The target was a protein annotated as interleukin-1 receptor-associated kinase-a from the sea slug family Plakobranchidae, possibly a single domain of it. Its binding site was largely helical, with nonpolar patches set among charged side chains.

Target sequence: MYSLNKGKTMSSSQWGSLSSGSKTKAKDSIANKSLCEIDYSVTLALIRNMDCDNGWIELASKCQYIAQQIFRLKEMRYKPNGSPTDTLLWELGCEGYKVKDLYEKLKEIRRLREVEILEEYGNVSDF

Starting nanobody: EVQLQASGGGFVQPGGSLRLSCAASGSPFKFLDMGWFRQAPGKEREFVSAISSGDDGTSYYADSVKGRFTISRDNSKNTVYLQMNSLRAEDTATYYCAPTLNIGSGEGAAYWGQGTQVTVSS

Computed backbone of the complex, before any changes:
């Protein structure tokens, strides 16, 4: 799966010391994260069902992808470690979508499992 | 960033038992298929057991451990366990937990966290 290796972050063992664990600012809220920056484990959780049941198609349609774009994403299934869902999430992130935008789209298409994944990842009140 | 910490290893005689724990932090644990993997010095990492995130928590085992090891999970504690019974010398390895990429294939995700050493010797 390409998403498993796409530049997601350095090892946490490289952290310098910070004086307190709450130095994270409001601008770092999960809801405002780009879809290109979400944690790998969250990506794995989102992909699990959406690649298998083709839920990414309805998501793409809600994000105004046209048939040709959807067909192109479908071809990702045939690439080594390819994922239509991961590719869609990456492309949406490149277009400026944030976690909160994905959250609202998933609610619109009634993807309750994936909505819950994002609620666990972020703070529900921030959405 | 997901942090996975395996613990509970130690020294045990053949025929003995150990229970490993793997606590996850910062992850959507209950939505992840989780696995145990092990690596002996000079060998490739190999699949041991996995448990699905599905409602029934379906369990999978490598043939070499089937009947002796039992995997379980507690989503309220973000923890997966491996009960290892009837231990043998060939079970000696560092044990790691990780999300699985494809539960049927036994392949783990790229980041594995720290492992716990299990040594079985008389």
């Amino acid at each position: 799966m390409y998403s498993l290796n796409k530049g997601k972050t350095m090892s946490s063992s490289q952290w310098g010391s910070l004086s307190s664990g709450s130095k994270t600012k409001a601008k770092d809220s999960i809801a405002n994260k780009s879809l290109c920056e979400i944690d790998y484990s969250v990506t794995l959780a989102l992909i699990r069902n959406m690649d298998c049941d083709n839920g990414w198609i309805e998501l793409a349609s809600k994000c105004q992808y046209i048939a040709q774009q959807i067909f192109r994403l479908k071809e990702m299934r045939y690439k080594p470690n390819g994922s239509p869902t991961d590719t869609l999430l990456w492309e949406l992130g490149c277009e400026g979508y944030k976690v909160k935008d994905l959250y609202e789209k998933l609610k619109e298409i009634r993807r309750l499992r994936e909505v819950e994944i994002l609620e666990e990842y972020g703070n529900v009140s921030d959405f | 960033e997901v942090q996975l910490q395996a613990s509970g290893g130690g020294f045990v005689q053949p025929g003995g038992s150990l229970r490993l724990s793997c606590a996850a932090s910062g992850s959507p644990f209950k939505f992840l298929d989780m696995g145990w993997f092990r690596q002996a010095p000079g060998k490739e990492r190999e699949f041991v057991s996995a448990i699905s995130s599905g409602d029934d928590g379906t369990s999978y085992y490598a043939d070499s451990v089937k009947g002796r090891f039992t995997i379980s999970r507690d989503n309220s504690k973000n923890t997966v366990y491996l009960q290892m019974n009837s231990l043998r010398a060939e079970d000696t390895a560092t044990y790691y937990c990780a999300p699985t990429l494809n539960i049927g294939s036994g392949e783990g995700a790229a980041y594995w966290g720290q492992g716990t050493q299990v040594t079985v010797s008389s």

Every structure was computed, and every verdict on binding came from assessing those predicted interfaces, not from measurement. Residues are numbered sequentially along each chain, without an antibody scheme.

At the start, the binder's first antigen-binding loop, CDR1, made most of the contacts, spanning the target's Ser41 to Arg48 and Arg113 to Glu120. CDR2 reached the target's Arg48, CDR3 its Tyr40, and the binder's N-terminus its Asp39 and Ser41. Each design was compared with the parent sequence, meaning the best one so far.

## Design 1: Phe31His and Asp33Ser

In CDR1, Phe31 had rested against the target's Arg113, Glu116 and Ile117, while Asp33 formed a salt bridge with its Arg48. The edits were predicted to destabilize the complex greatly, and no reliable binding pose emerged. Losing a nonpolar ring, a charge pair or both could explain this.

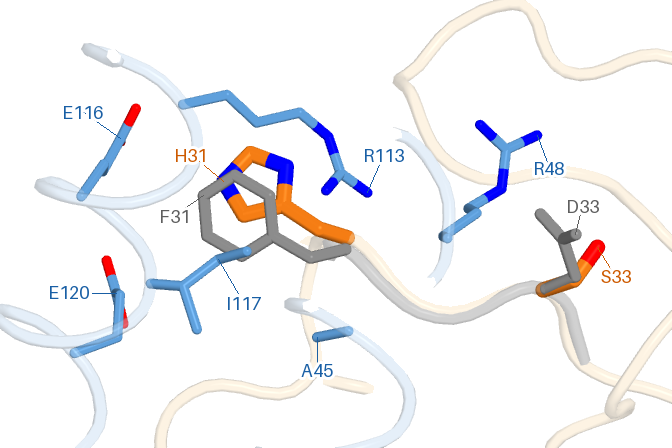
Phe31His and Asp33Ser are overlaid on the parent's pose near the target's Arg48, Arg113 and Ile117, with old side chains gray, new ones orange and target residues blue. Here and below, any dashes link polar atoms that lie close in one sampled model; the text counts only contacts that most of the models share.

## Design 2: Pro28Ser and Ala110Trp

Pro28 in CDR1 had lain against the target's Ser41 and Val42, and Ala110 in CDR3 had grazed its Leu4 and Tyr40. Given these edits, the binder was expected to bind far worse. The model could not place it with confidence. Serine may have given up useful nonpolar contact, or tryptophan may have been too bulky.

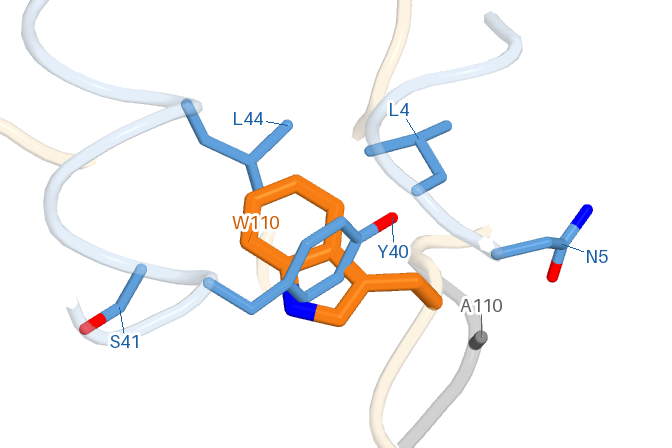
Ala110Trp is overlaid on the parent's pose beside the target's Leu4 and Tyr40.

## Design 3: Leu32Phe and Leu101Ile

Leu32 in CDR1 had sat against the target's Ser41 and Ala45, while Leu101 in CDR3 only brushed its Leu4, Tyr40 and Leu44. Once edited, the nanobody became a much weaker predicted binder, with no dependable pose. Both residues stayed hydrophobic, so shape was the likelier problem.

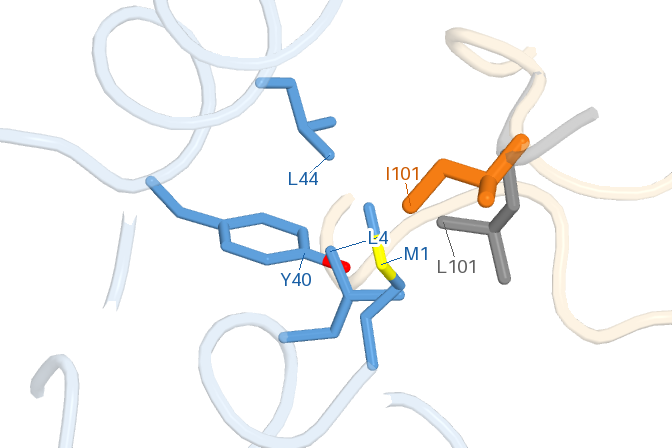
Leu101Ile is overlaid on the parent's pose near the target's Leu4, Tyr40 and Leu44.

## Design 4: Lys30Arg and Phe31Tyr

Lys30 in CDR1 had formed salt bridges with the target's Glu116 and Glu120, next to Phe31 on the same helix. These edits tended to leave predicted binding alone, and the parent sequence stayed. Arg30 kept the bridge to Glu120, while Tyr31 contacted Arg113 and Ile117 and hydrogen-bonded to Glu116. Preserving the charge and the ring apparently sufficed.

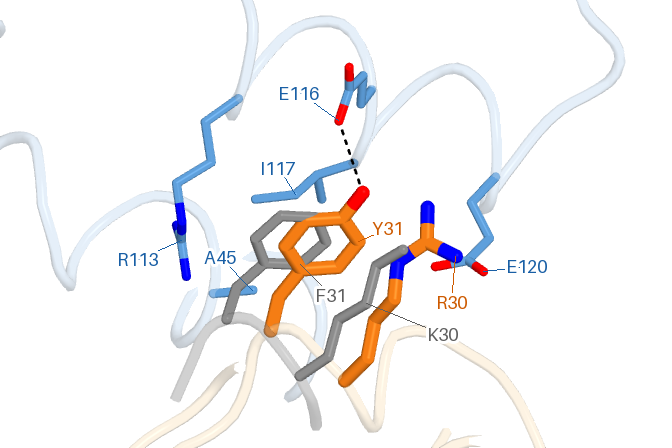
Lys30Arg and Phe31Tyr are shown with the target's Arg113, Glu116, Ile117 and Glu120.

## Design 5: Thr58Ser and Gly104Arg

Neither Thr58 in CDR2 nor Gly104 in CDR3 had touched the target consistently. Carrying these edits, the binder was modelled to attach about as firmly as before, and neither was kept. The new residues also made no lasting contact, which probably explains the result, although the binder's Ala110 and Tyr111 gained contacts with the target's Tyr40.

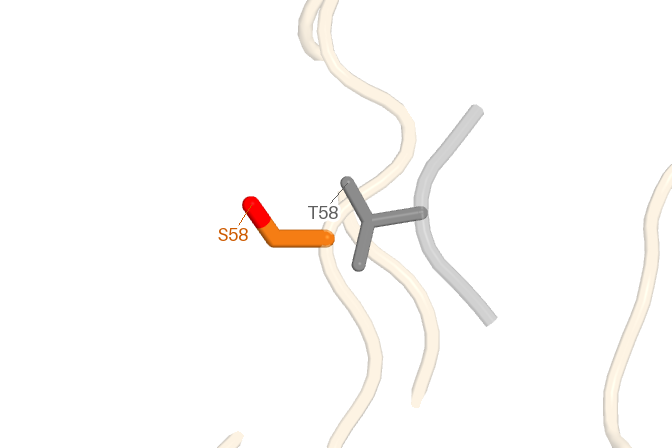
Thr58Ser is shown with no target residue close enough to draw.

## Design 6: Thr58Ser and Ala110Asp

Thr58 had no regular partner, and Ala110 lay at the fringe of the target's Leu4 and Tyr40. Predicted affinity improved, and this design became the parent sequence. The pose shifted, but Ser58 remained out of contact and Asp110 only skimmed Tyr40. Since Thr58Ser had also appeared in the neutral Design 5, aspartate was the likelier contributor, though the contacts did not explain the gain.

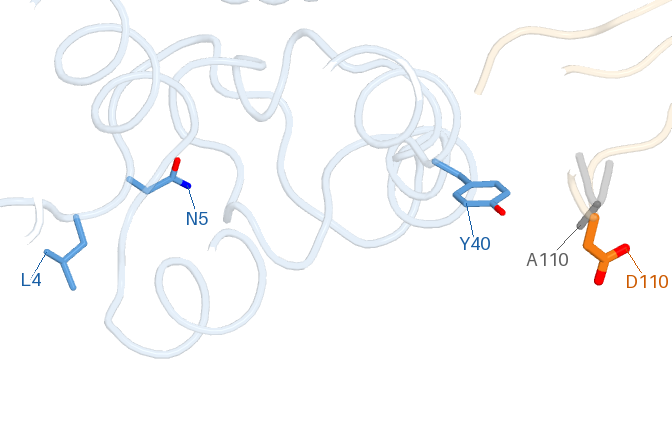
Ala110Asp is shown near the target's Leu4, Asn5 and Tyr40.

## Design 7: Pro28Ile and Gly108Lys

Pro28 had covered the target's Ser41 and Val42, while Gly108 in CDR3 had no stable contact. The pair was predicted to stabilize the complex, and both edits joined the parent sequence. In a shifted pose, Ile28 kept proline's partners and also reached Glu120 and Tyr121, while Lys108 hydrogen-bonded to the target's Asn81.

The binder's Leu101 now met Leu44, and its Asp110 hydrogen-bonded to Tyr40, although Phe31 stopped resting on Arg113 and Leu32 left Leu44. A hydrophobic side chain bridging helices is a plausible benefit, but lysine could have shared the credit.

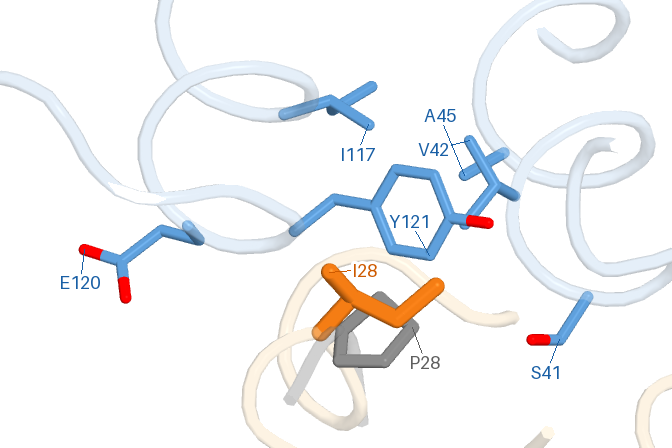
Pro28Ile is shown among the target's Ser41, Val42, Glu120 and Tyr121, with the old binder overlaid on the new pose.

## Design 8: Asp33Gly and Lys108Arg

Asp33 had paired with the target's Arg48, and Lys108 with its Asn81. With these edits, the binder was expected to bind much worse, and its placement became uncertain. Arginine preserved a positive charge whereas glycine erased a salt bridge, so suspicion fell mainly on position 33, as it partly had in Design 1.

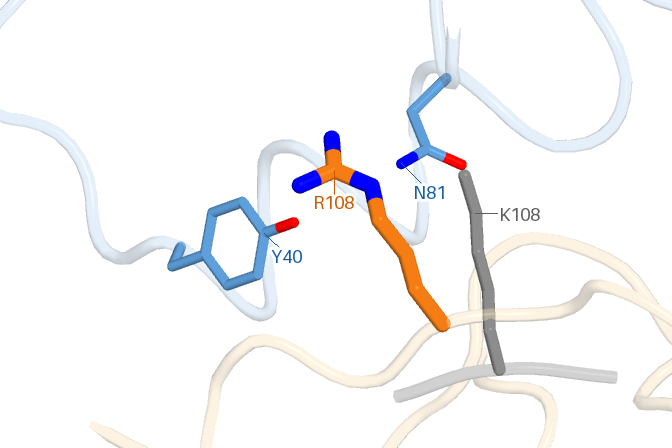
Lys108Arg is shown near the target's Tyr40 and Asn81.

## Design 9: Ile28Leu and Phe31Leu

Ile28 had spanned the target's Ser41, Val42, Glu120 and Tyr121, and Phe31 had lain along Glu116, Ile117 and Glu120. The edited nanobody became a far weaker binder in the prediction, without a trustworthy pose. Leucine is hydrophobic, but it may have reproduced neither isoleucine's branching nor phenylalanine's flat face.

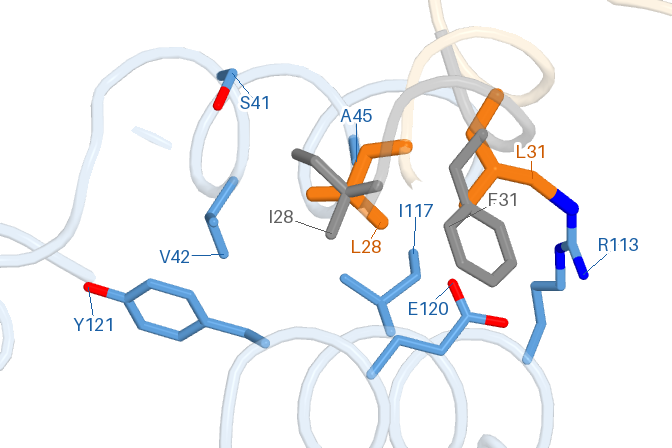
Ile28Leu and Phe31Leu are shown near the target's Val42, Ile117, Glu120 and Tyr121.

## Design 10: Ile28Pro and Asp110Ala

Ile28 had bridged the target's helices, and Asp110 had hydrogen-bonded to its Tyr40. Restoring the starting residues tended to worsen predicted binding. Pro28 reached only Ser41 and Val42, and Ala110 contacted Leu44. Some earlier contacts returned, but the binder's Ser27 lost its hydrogen bond to the Glu120 backbone and Leu101 left Leu44. This supported the value of at least one of Ile28 and Asp110.

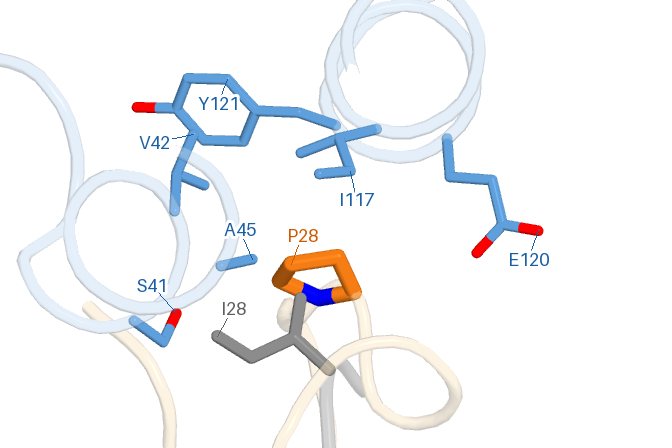
Ile28Pro is shown with the target's Ser41, Val42, Glu120 and Tyr121.

## Design 11: Asp33Glu and Asp110Trp

Asp33 had held the target's Arg48, and Asp110 its Tyr40. Carrying these edits, the binder was predicted to attach less firmly. The pose moved, leaving Glu33 scarcely in contact with Arg48 and Trp110 against Tyr40 and Ser41. The binder's Ser52 and Ser53 lost their hydrogen bonds to Arg48, and Tyr111 left Tyr40. Glutamate's extra length or tryptophan's bulk may have disrupted that arrangement.

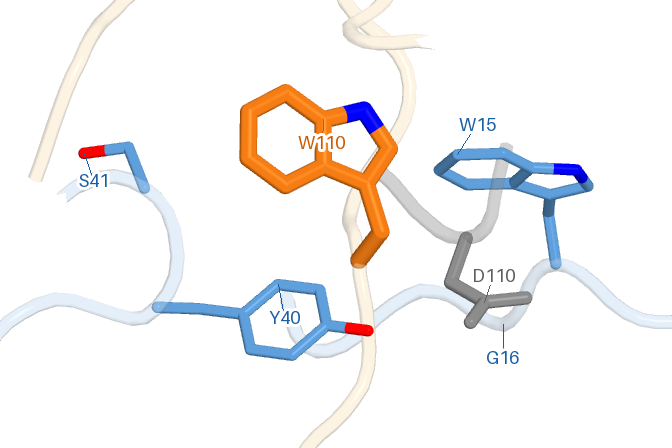
Asp110Trp is shown near the target's Trp15, Tyr40 and Ser41, with the old binder overlaid on the new pose.

## Design 12: Phe31Leu and Leu32Val

Phe31 had leaned on the target's Glu116, Ile117 and Glu120, and Leu32 on its Ser41 and Ala45. Computed affinity fell sharply, and no convincing pose was found. Shrinking both neighbors may have left the middle of the interface poorly filled.

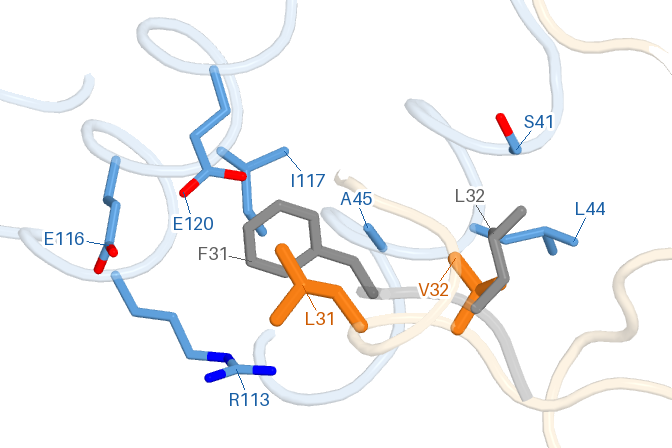
Phe31Leu and Leu32Val are shown near the target's Ser41, Ala45, Glu116 and Ile117.

## Design 13: Ser53Ile and Leu101Val

Ser53 in CDR2 had hydrogen-bonded to the target's Arg48, and Leu101 had touched its Leu44. The edits were predicted to destabilize the complex. Ile53 and Val101 kept those partners in a shifted pose, but isoleucine's side chain cannot hydrogen-bond. The binder's Ser52 also lost its bond to Arg48, and Lys30 its bridge to Glu116, so weakened polar contacts were a likely cause.

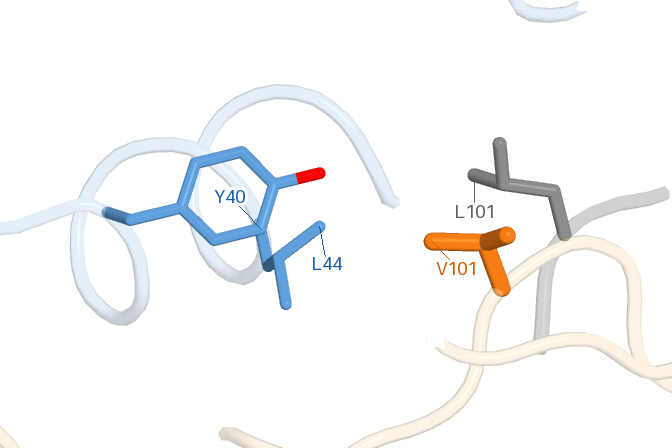
Leu101Val is shown beside the target's Tyr40 and Leu44.

## Design 14: Leu32Ile and Leu101Ile

Leu32 had covered the target's Ser41 and Ala45, and Leu101 its Leu44. Given these isomers, the binder was expected to bind far worse. Ile101 retained Leu44, but Ile32 lost Ala45, and as the pose moved, the binder's Glu1 lost contacts with Tyr40 and Ser41. Branching nearer the backbone may have fitted poorly at position 32, although Leu101Ile, also present in Design 3, could not be cleared.

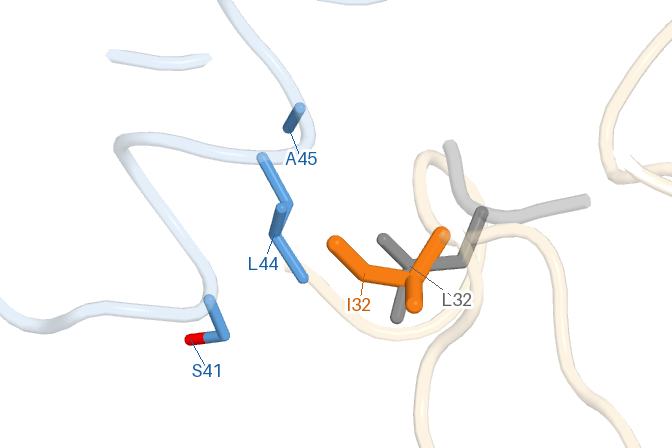
Leu32Ile is shown with the target's Ser41, Leu44 and Ala45.

## Design 15: Ser27His and Ser53Asp

Ser27 in CDR1 had hydrogen-bonded to the backbone of the target's Glu120, and Ser53 to its Arg48. Once edited, the nanobody became a weaker predicted binder. In the altered pose, Asp53 formed salt bridges with Arg48 and Arg113, while His27 merely rested on Glu120. The binder's Ser52 and Glu1 lost hydrogen bonds to Arg48 and Ser41, respectively. The new charge pairs apparently did not repay these losses.

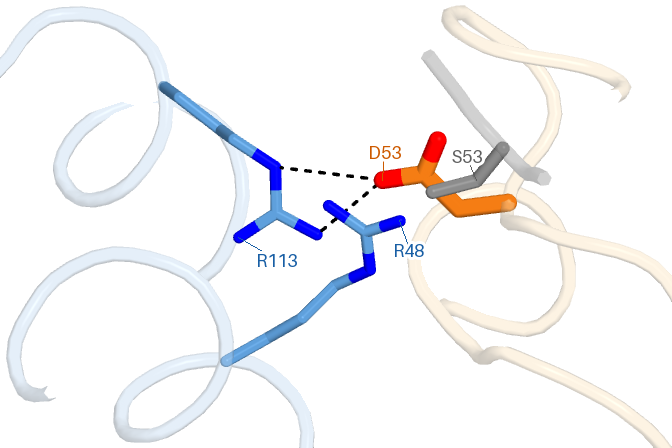
Ser53Asp is shown with the target's Arg48 and Arg113.

## Design 16: Ser53Thr and Tyr111Phe

Ser53 had bonded to the target's Arg48, and Tyr111 in CDR3 had lain against its Tyr40. These edits tended to leave modelled binding unchanged, and neither was kept. Thr53 and Phe111 touched the same partners in a shifted pose. Hydrogen bonds from positions 52, 53 and 110 disappeared, perhaps offset as Leu101 reached the target's Ile47 and Lys108 its Tyr40.

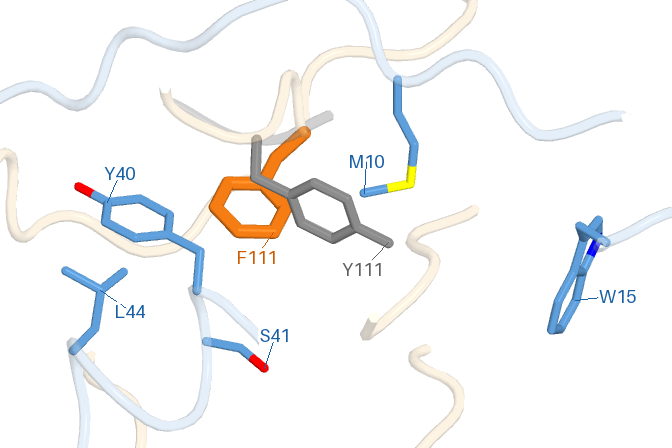
Tyr111Phe is shown near the target's Trp15, Tyr40 and Leu44.

## Design 17: Thr100Val and Tyr111Leu

In CDR3, Thr100 had made no persistent target contact, while Tyr111 met the target's Tyr40. Carrying these edits, the binder was predicted to attach more firmly, and both entered the parent sequence. The pose shifted, with Leu111 against Tyr40 and Val100 still out of contact. The contacts offered no clear explanation, though either edit might have helped the loop settle.

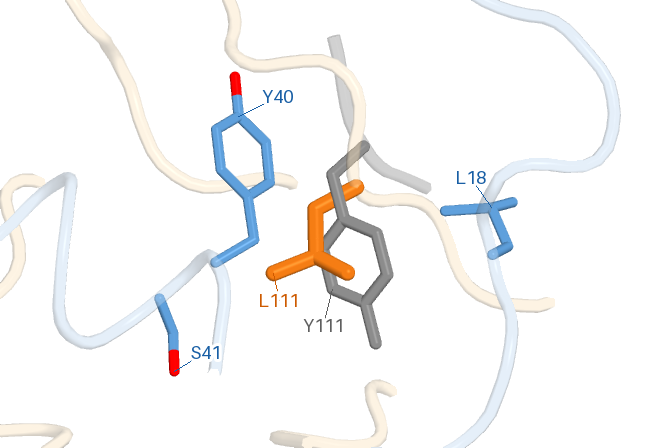
Tyr111Leu is shown near the target's Leu18, Tyr40 and Ser41, with the old binder overlaid on the new pose.

## Design 18: Ile28Leu and Gly106Lys

Ile28 had touched the target's Ser41, Val42, Glu120 and Tyr121, while Gly106 in CDR3 had no steady partner. Predicted affinity diminished relative to the parent sequence. The pose shifted, and both Leu28 and Leu32 lost Ser41, despite gains elsewhere at the target's Tyr40, Ile47 and Glu120. Lys106 found no partner. Leucine may have fitted less well than isoleucine, or replacing glycine may have constrained CDR3.

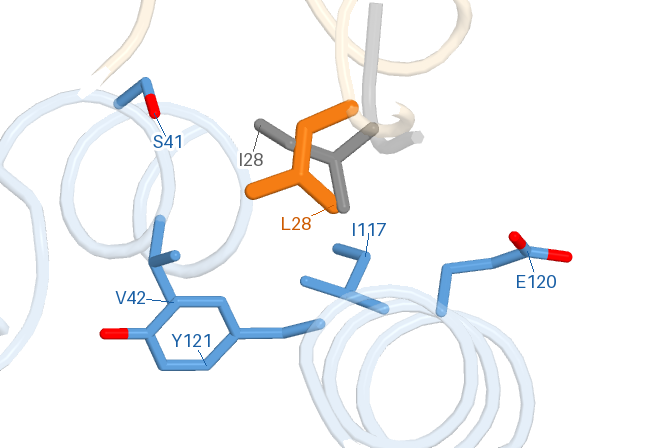
Ile28Leu is shown among the target's Ser41, Val42, Glu120 and Tyr121.

## What the predictions favored

Design 17 was the best overall, with a confidently modelled interface and far better predicted binding than the start. It carried Pro28Ile, Thr58Ser, Thr100Val, Gly108Lys, Ala110Asp and Tyr111Leu.

Final sequence: EVQLQASGGGFVQPGGSLRLSCAASGSIFKFLDMGWFRQAPGKEREFVSAISSGDDGSSYYADSVKGRFTISRDNSKNTVYLQMNSLRAEDTATYYCAPVLNIGSGEKADLWGQGTQVTVSS

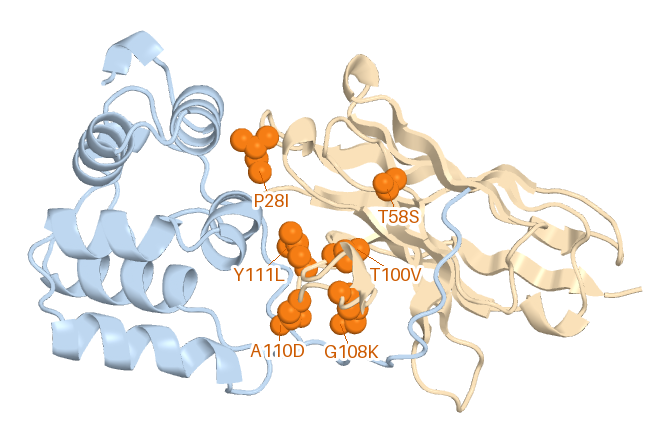
The final complex is shown with the target pale blue, the binder pale orange and side chains that differ from the start as orange spheres.

Because edits came in pairs, preferences at single positions remained inferences. The predictions favored a CDR1 that joined the target's helices: isoleucine at 28 between Val42 and Tyr121, a positive charge at 30 facing the glutamates, phenylalanine or tyrosine at 31 over Ile117, and leucine at 32 against Ser41 and Ala45. Around the target's Arg48, they favored the short acid Asp33 and small hydroxyl side chains at 52 and 53.

In CDR3, the favored design covered the target's Tyr40 and Leu44 with the modest nonpolar side chains of Pro99, Leu101, Ala109 and Leu111. It also retained Lys108 and Asp110, although neither was a clear contact in the final model. Hydrogen bonds from the binder's Glu1 and Ser27 secured the edges.

The predictions argued against replacing Leu32 or Asp33, putting leucine at 28 or 31 or histidine at 31, and placing tryptophan at 110. Even swaps that preserved charge or hydrophobicity often accompanied weaker predicted binding, suggesting that this site was as particular about side-chain shape as about chemistry.